# Nanobody replacements against a Thermobifida carrier domain

The target is a carrier domain-containing protein from Thermobifida, possibly just one domain of it. The site is a largely helical surface mixing hydrophobic and charged side chains. All structures and outcomes here are predictions from scoring modelled interfaces, not measurements.

Target: MALMNQIETLSAEILPLVAEKCEVPDEVALDTAFDSLDLDSLALVELSVQLTKKFGVEVTDDELFTAGSVARVAELLATKGAHS

Starting nanobody: EVQLLESGGGLVQAGDSLRLSCAASGRTSIIGTMGWFRQAPGKEREFVAAIWWSDGITYYADSVKGRFTISRDNAKNTVYLQMNSLKPEDTAIYYCAALRYELPLLIGHEDVYDYWGQGTQVTVSS

The two are predicted to dock like this:
Amino acid sequence: MALMNQIETLSAEILPLVAEKCEVPDEVALDTAFDSLDLDSLALVELSVQLTKKFGVEVTDDELFTAGSVARVAELLATKGAHS
Amino acid sequence: EVQLLESGGGLVQAGDSLRLSCAASGRTSIIGTMGWFRQAPGKEREFVAAIWWSDGITYYADSVKGRFTISRDNAKNTVYLQMNSLKPEDTAIYYCAALRYELPLLIGHEDVYDYWGQGTQVTVSS
């Protein structure tokens, strides 16, 4: 219960940052595959810098590529001790 | 929104097999993962197994690998836990649980599961 609330809260903070890099931001849901959004390597690098700064834990573009969705990025951040 | 009902528990002897079932009802379209946890007397609840609803990828606790198998029947919104080679240390209340996402890192953490059954007792005598 409490960890799921953290996942959802983190997801809500991550979602707009992902959406601003997409041409069709309304199509981004928590489980939407980044592959389906055509996010290029520059977008993932920019996102990694934004998330690292925002949450104070290191997040790399490789980790974002591997996670592959907003909910899984939130999961990753939670395991690294990020909080919102 | 989602109700989970376990069945199939009972009293068996060491070495026996038992199959648990968990039927989901209500707003079942939101389920991404279903799984099983167990709680022995005086112990914390621990992860047993889980299955992703979309493609059937499974996860197991080390203590049950090779003995337990989780499977699903999409038509019945039901998951099963086949428990073989049962040991007295498998004695516990077994809980079915469900979560909305398929989360590879946190799938074994009970705190991500939003929906829980009432549990079914499994007792393995030596």
């Amino acid at each position: 219960m409490a960890l799921m609330n953290q996942i959802e809260t983190l997801s809500a903070e991550i979602l707009p940052l992902v959406a601003e890099k997409c041409e069709v931001p309304d199509e981004v849901a928590l489980d939407t595959a980044f592959d389906s959004l055509d996010l290029d390597s520059l977008a993932l690098v920019e996102l990694s810098v934004q998330l690292t700064k925002k949450f104070g834990v290191e997040v790399t573009d490789d980790e974002l590529f591997t996670a592959g969705s907003v909910a899984r990025v939130a999961e990753l951040l939670a395991t690294k001790g990020a909080h919102s | 929104e989602v109700q989970l009902l376990e069945s199939g528990g009972g009293l068996v002897q060491a070495g026996d097999s038992l199959r648990l079932s968990c039927a989901a009802s209500g707003r079942t379209s939101i389920i991404g993962t279903m799984g099983w946890f167990r709680q022995a007397p005086g112990k914390e609840r621990e992860f047993v197994a889980a299955i992703w609803w979309s493609d059937g990828i499974t996860y197991y606790a080390d203590s049950v690998k090779g003995r337990f198998t989780i499977s699903r029947d999409n038509a019945k919104n039901t998951v099963y836990l086949q428990m073989n080679s049962l040991k007295p240390e498998d004695t516990a209340i077994y809980y079915c649980a469900a979560l909305r996402y398929e989360l590879p890192l946190l799938i074994g953490h009970e705190d991500v599961y939003d929906y829980w059954g009432q549990g079914t007792q499994v007792t393995v005598s030596s």

Numbering is sequential along each chain, not by an antibody scheme. Each candidate is built from and compared with the parent, the best design so far. Replacements are always in the binder, in CDR3 unless noted.

## CDR3 along the target helices

Q: What happens with methionine in place of Arg100, arginine in place of Tyr101 and phenylalanine in place of Leu106?

A: The modelled interface deteriorates sharply, and no reliable pose emerges. In the parent, Arg100 forms a salt bridge with target Glu8, Tyr101 rests on target Met4, Leu30 and Ala71, and Leu106 on target Leu3, Ile7, Glu75 and Thr79. Losing a charge pair and putting a charge against hydrophobic residues could both hurt.

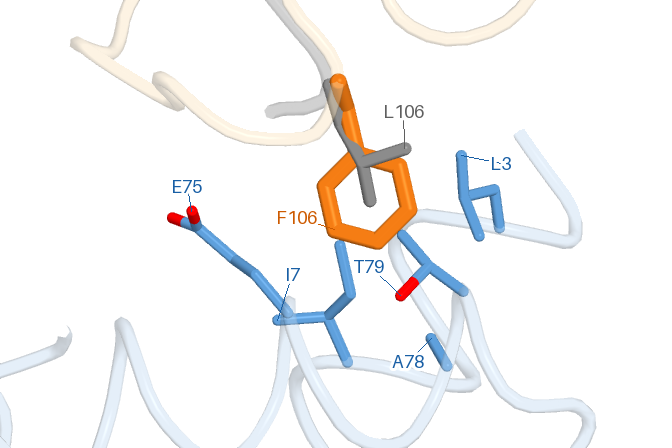
Phenylalanine in place of Leu106 near target Leu3, Ile7 and Glu75, with the old side chain gray, the new orange and target residues blue. Each close-up shows one of several predicted models, with close polar atoms joined by dashes; a bond that most other predictions lack is treated as absent in the text.

Q: How about isoleucine in place of both Leu103 and Pro104, with serine in place of Asp111?

A: This candidate comes out behind in the prediction, its placement uncertain. Leu103 and Pro104 originally lie against target Glu75 and Arg72, while Asp111 touches target Leu3 and hydrogen-bonds to target Met1, backbone to backbone. Altered branching and lost proline rigidity may reshape the loop.

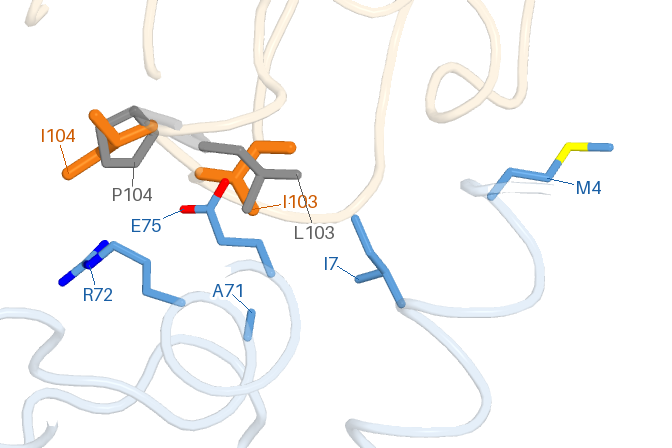
Isoleucine in place of Leu103 and Pro104, with target Arg72 and Glu75.

Q: What about valine in place of Leu103 and tyrosine in place of Leu105?

A: The result is far inferior by the score, with no dependable pose. The parent's Leu105 nestles against target Glu75, Leu76 and Thr79, its backbone hydrogen-bonding to that glutamate. Tyrosine may be too bulky there, or valine too short at 103.

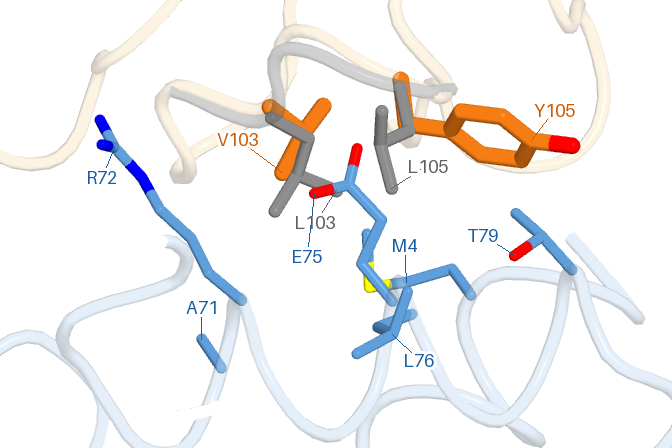
Valine in place of Leu103 and tyrosine in place of Leu105, overlaid on the parent's pose near target Glu75, Leu76 and Thr79.

Q: What follows from alanine in place of Tyr101 and arginine in place of both Leu106 and Tyr113?

A: The candidate falls far behind in the prediction and cannot be placed reliably. Tyr113 has no steady target contact to lose, but the other replacements remove an aromatic ring and add charge where leucine met target Leu3 and Ile7, plausibly spoiling both hydrophobic contacts.

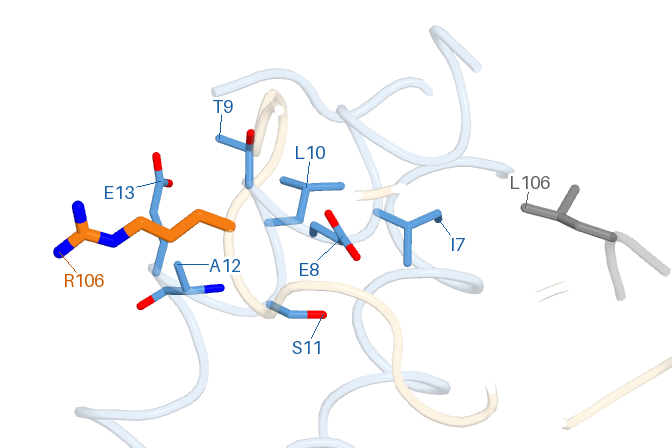
Arginine in place of Leu106, overlaid on the parent's pose, with target Ile7 through Glu13.

Q: How does tyrosine in place of Leu105 fare with serine in place of Val112?

A: The modelled interface deteriorates greatly, leaving no trustworthy pose. Serine offers less nonpolar surface than the valine that touches target Leu3. Both candidates with Tyr105 fare badly, though neither isolates it.

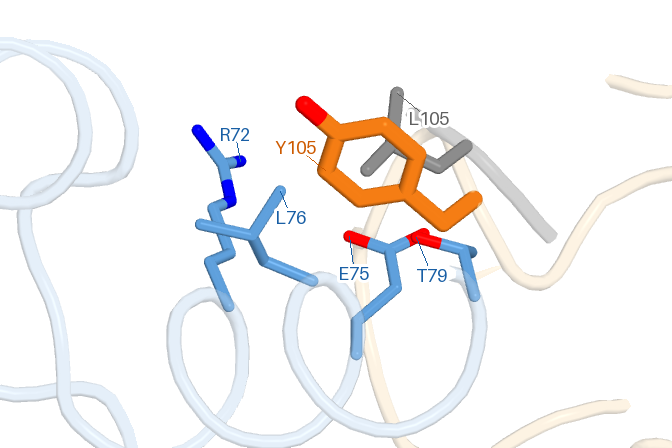
Tyrosine in place of Leu105, overlaid on the parent's pose beside target Glu75, Leu76 and Thr79.

## The contacts around target Leu3 and Met4

Q: What does serine in place of Tyr101 do alone?

A: It is far inferior by the score, and the pose becomes uncertain. This single replacement suggests that a small polar side chain cannot cover target Met4, Leu30 and Ala71 as the ring does.

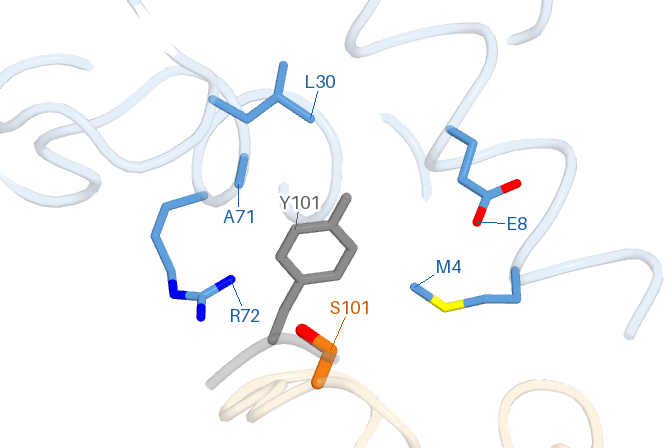
Serine in place of Tyr101, with target Met4, Leu30 and Ala71.

Q: And tyrosine in place of Leu106, with serine in place of Tyr113?

A: The pair comes out far behind in the prediction, without a settled pose. A larger ring could disturb the fit against target Leu3 and Ile7, or Tyr113 could be supporting the binder's own loop. The two are not separated here.

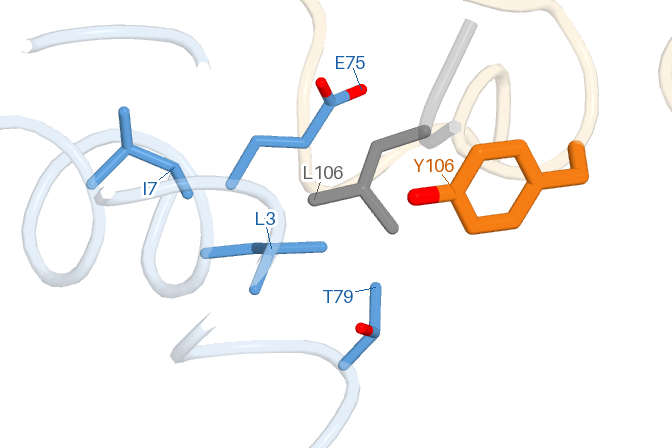
Tyrosine in place of Leu106, overlaid on the parent's pose near target Leu3, Ile7 and Thr79.

Q: What comes of valine in place of Glu102 and tyrosine in place of Val112?

A: The modelled interface deteriorates heavily, with no reliable placement. Glu102 hydrogen-bonds to target Arg72 through its backbone, which valine keeps, but its complementary charge is gone. Tyrosine may also crowd target Leu3.

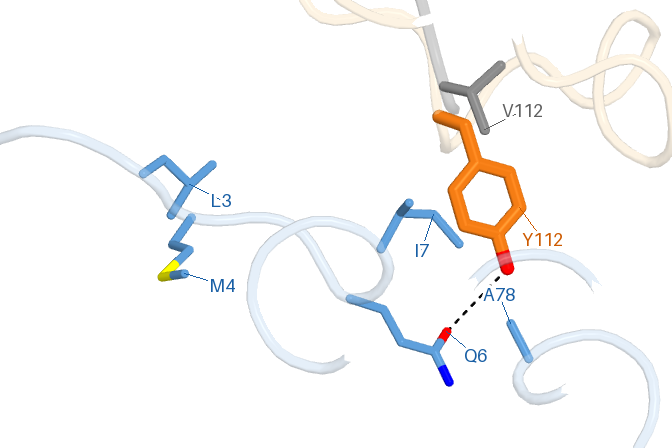
Tyrosine in place of Val112, with target Leu3, Met4 and Ile7.

Q: What about isoleucine in place of Tyr101 and methionine in place of Leu106?

A: By the score this is far inferior, and no firm pose is found. Both side chains remain hydrophobic, so shape and reach against target Met4 and Leu3 probably matter too.

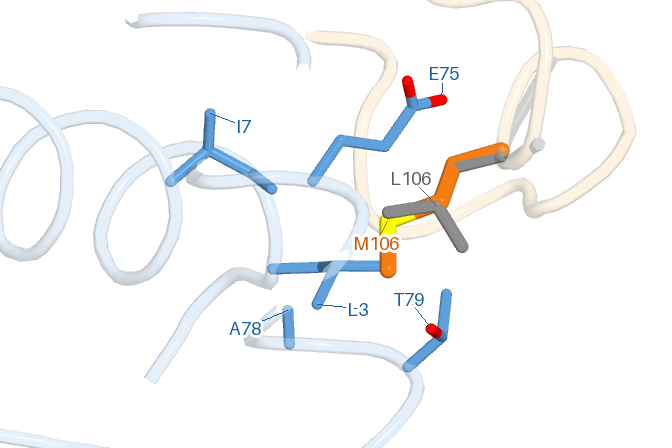
Methionine in place of Leu106, with target Leu3, Ile7 and Thr79.

Q: How do tyrosine in place of Arg100, tryptophan in place of Tyr101 and proline in place of Leu106 fare?

A: They land far behind in the prediction, with placement unresolved. Tyrosine cannot form the salt bridge to target Glu8, and proline lacks the backbone NH that likely supplies Leu106's hydrogen bond to target Glu75. Tryptophan's own effect is unknown.

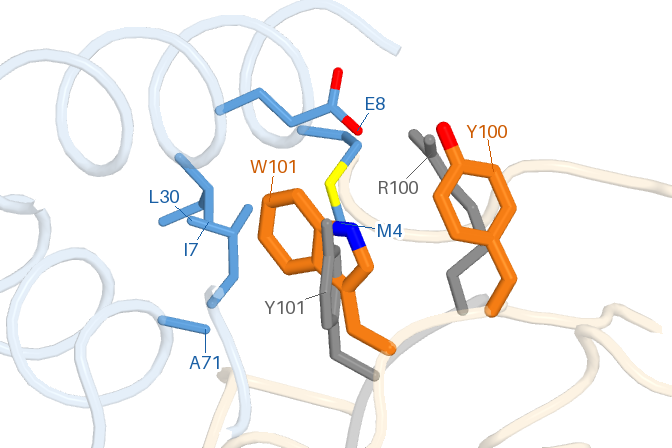
Tyrosine in place of Arg100 and tryptophan in place of Tyr101, overlaid on the parent's pose near target Met4, Glu8 and Leu30.

Q: What happens with isoleucine in place of Leu103 and serine in place of Asp111, keeping Pro104?

A: The modelled interface deteriorates steeply, again without a dependable pose. The contacts with target Glu75, Met1 and Leu3 may be disturbed. Evidently the earlier loss with this pair did not require replacing Pro104.

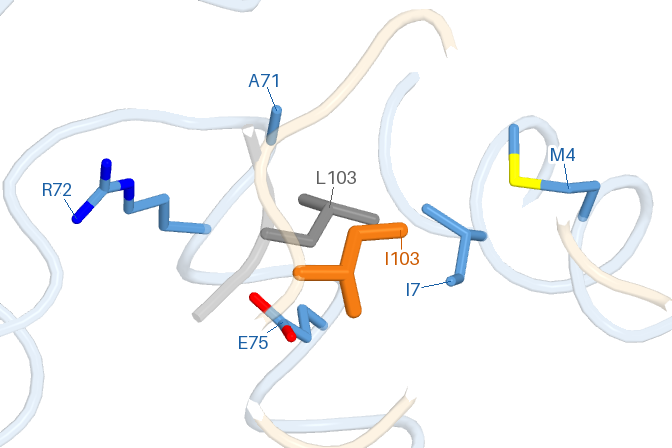
Isoleucine in place of Leu103, with target Ile7, Arg72 and Glu75.

## The edges of the site

Q: What does glutamate in place of Asp114 do?

A: The modelled interface improves. Aspartate only grazes target Met4, whereas the longer glutamate packs against it. However, its charge sits near the similarly negative target Glu8, and Leu106 loses contact with target Ile7, so the contacts only partly explain the gain. This candidate becomes the parent.

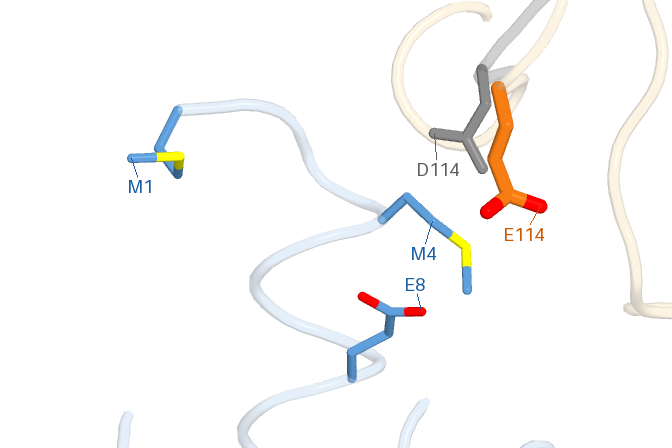
Glutamate in place of Asp114, with target Met4 and Glu8.

Q: What about proline in place of Trp52 in CDR2, with tyrosine in place of both Pro104 and Leu106?

A: The candidate is superior by the score, and all three replacements carry forward. Position 52 only brushes target Arg72, before and after. Tyr104 extends proline's contact with target Arg72 to Ala67 and Glu75, its backbone hydrogen-bonding to the latter. Tyr106 keeps leucine's contacts and adds target Ala78 and a hydrogen bond to the backbone of target Thr79.

Elsewhere, binder Asp55 takes over a salt bridge to target Arg72 from binder Glu102. Tyr101 gains packing and a hydrogen bond with target Glu8, while Asp111 loses target Leu3 and a backbone bond to target Met4. Broader aromatic coverage may explain the gain, though no replacement is isolated. Tyr106's earlier loss evidently depended on context.

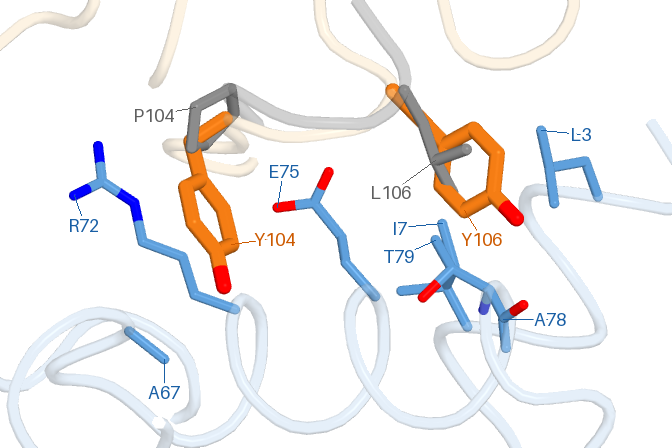
Tyrosine in place of Pro104 and Leu106, with target Ala67, Arg72, Glu75 and Thr79.

Q: How does histidine in place of Val112 fare?

A: It falls far behind in the prediction, with no reliable pose. The parent's valine now touches target Leu3 and Met4, which probably suit a larger, polar ring poorly.

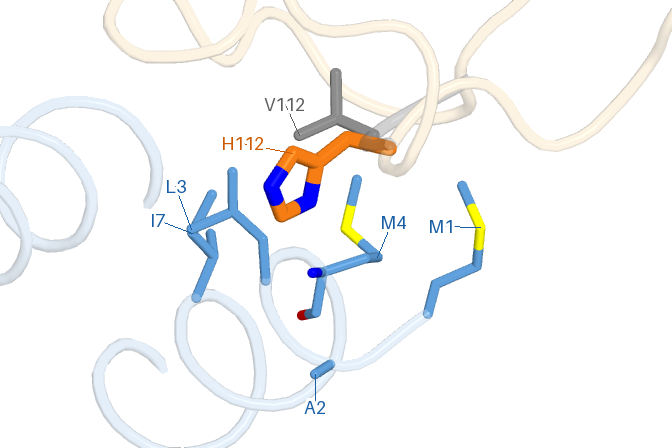
Histidine in place of Val112, overlaid on the parent's pose beside target Leu3 and Met4.

Q: And serine in place of Val112, by itself?

A: The modelled interface deteriorates markedly. Serine scarcely reaches target Leu3 and Met4, and Tyr101 loses contact with target Asp31. Together with histidine, this suggests position 112 needs compact, nonpolar bulk.

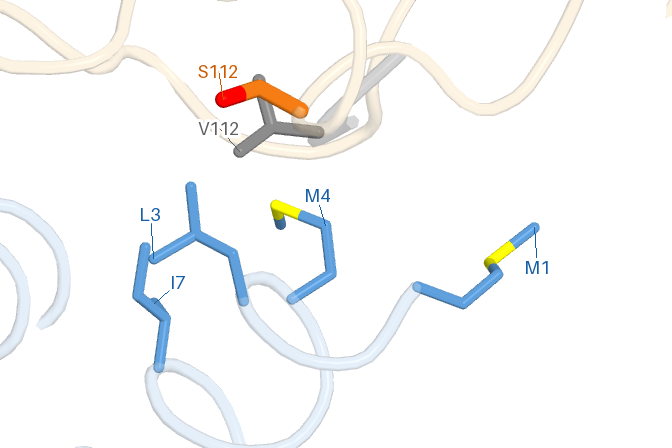
Serine in place of Val112, with target Leu3 and Met4.

## The surface around target Arg72 and Glu75

Q: What follows from methionine in place of Tyr101 and tryptophan in place of Tyr104?

A: This pair comes out ahead in the prediction and becomes the parent. Methionine gives up tyrosine's hydrogen bond to target Glu8 and its contacts with target Leu30 and Asp31, but packs against target Met4, Ile7, Glu8 and Ala71. Tryptophan keeps the earlier ring's contacts, adding target Thr66 and a hydrogen bond to the backbone of target Arg72. Leu103 gains target Ile7, while Val112 loses target Met4. A flexible chain and a wider ring may fit better, but the credit cannot be divided.

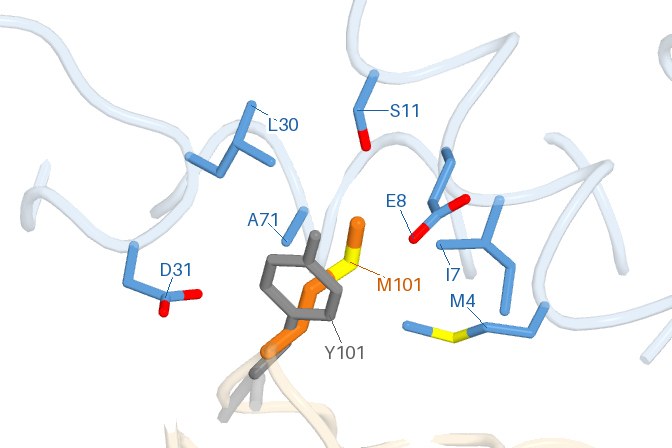
Methionine in place of Tyr101, with target Met4, Ile7, Glu8 and Ala71.

Q: What about arginine in place of Asp55 in CDR2 and tyrosine in place of Glu102?

A: The candidate is inferior by the score. Asp55's salt bridge to target Arg72 disappears, and arginine finds no steady contact. Tyr102 removes a like-charge pairing with target Asp31 and packs against target Arg72, hydrogen-bonding to it, as binder Tyr59 now does too. These gains apparently do not repay the lost charge pair.

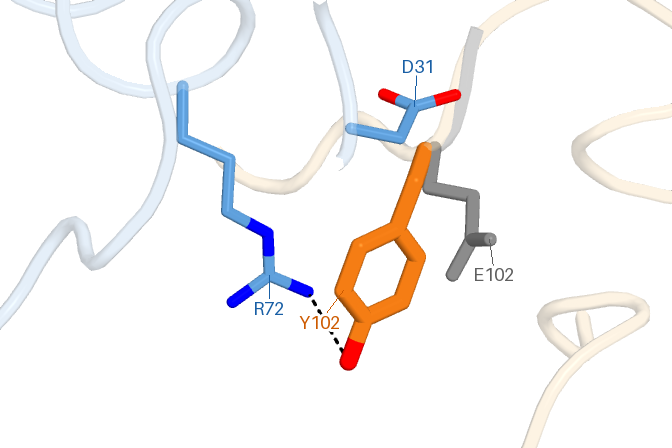
Tyrosine in place of Glu102, with target Asp31 and Arg72.

Q: What happens with glutamate in place of Leu103 and alanine in place of Leu105?

A: The modelled interface deteriorates severely and has no trustworthy pose. Glutamate brings negative charge where leucine met target Ile7 and Glu75, while alanine is probably too short to cover target Leu76 and Thr79.

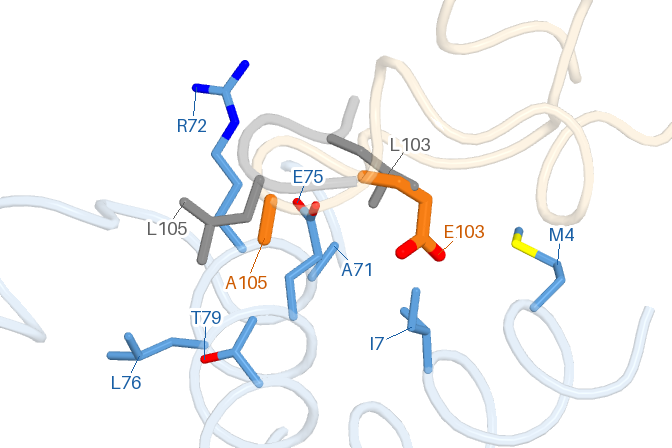
Glutamate in place of Leu103 and alanine in place of Leu105, overlaid on the parent's pose near target Ile7, Glu75 and Leu76.

## What this target favors

The best design carries Pro52, Met101, Trp104, Tyr106 and Glu114. It is far superior to the start by the score, and its interface is predicted with confidence.

Final nanobody: EVQLLESGGGLVQAGDSLRLSCAASGRTSIIGTMGWFRQAPGKEREFVAAIPWSDGITYYADSVKGRFTISRDNAKNTVYLQMNSLKPEDTAIYYCAALRMELWLYIGHEDVYEYWGQGTQVTVSS

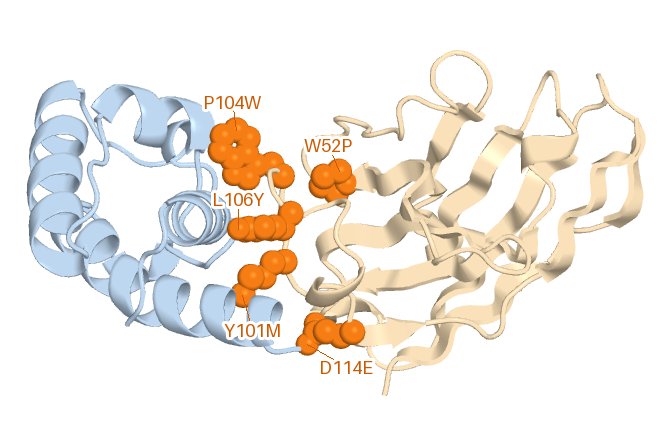
The final complex, with the target pale blue, the binder pale orange and side chains that differ from the start as orange spheres.

The predictions favor a hydrophobic CDR3 spread across the target helices: methionine at 101 against target Met4, Ile7 and Ala71, leucines at 103 and 105, aromatics at 104 and 106, and valine at 112 against target Leu3. The backbone of binder positions 104 to 106 hydrogen-bonds to target Glu75. Around this core, they favor keeping binder Arg100 opposite target Glu8 and binder Asp55 opposite target Arg72, with glutamate rather than aspartate at 114.

They argue most directly against serine at 101 and serine or histidine at 112. Less certainly, because the replacements come in groups, they disfavor putting charge in the hydrophobic core, changing either leucine or removing either salt bridge.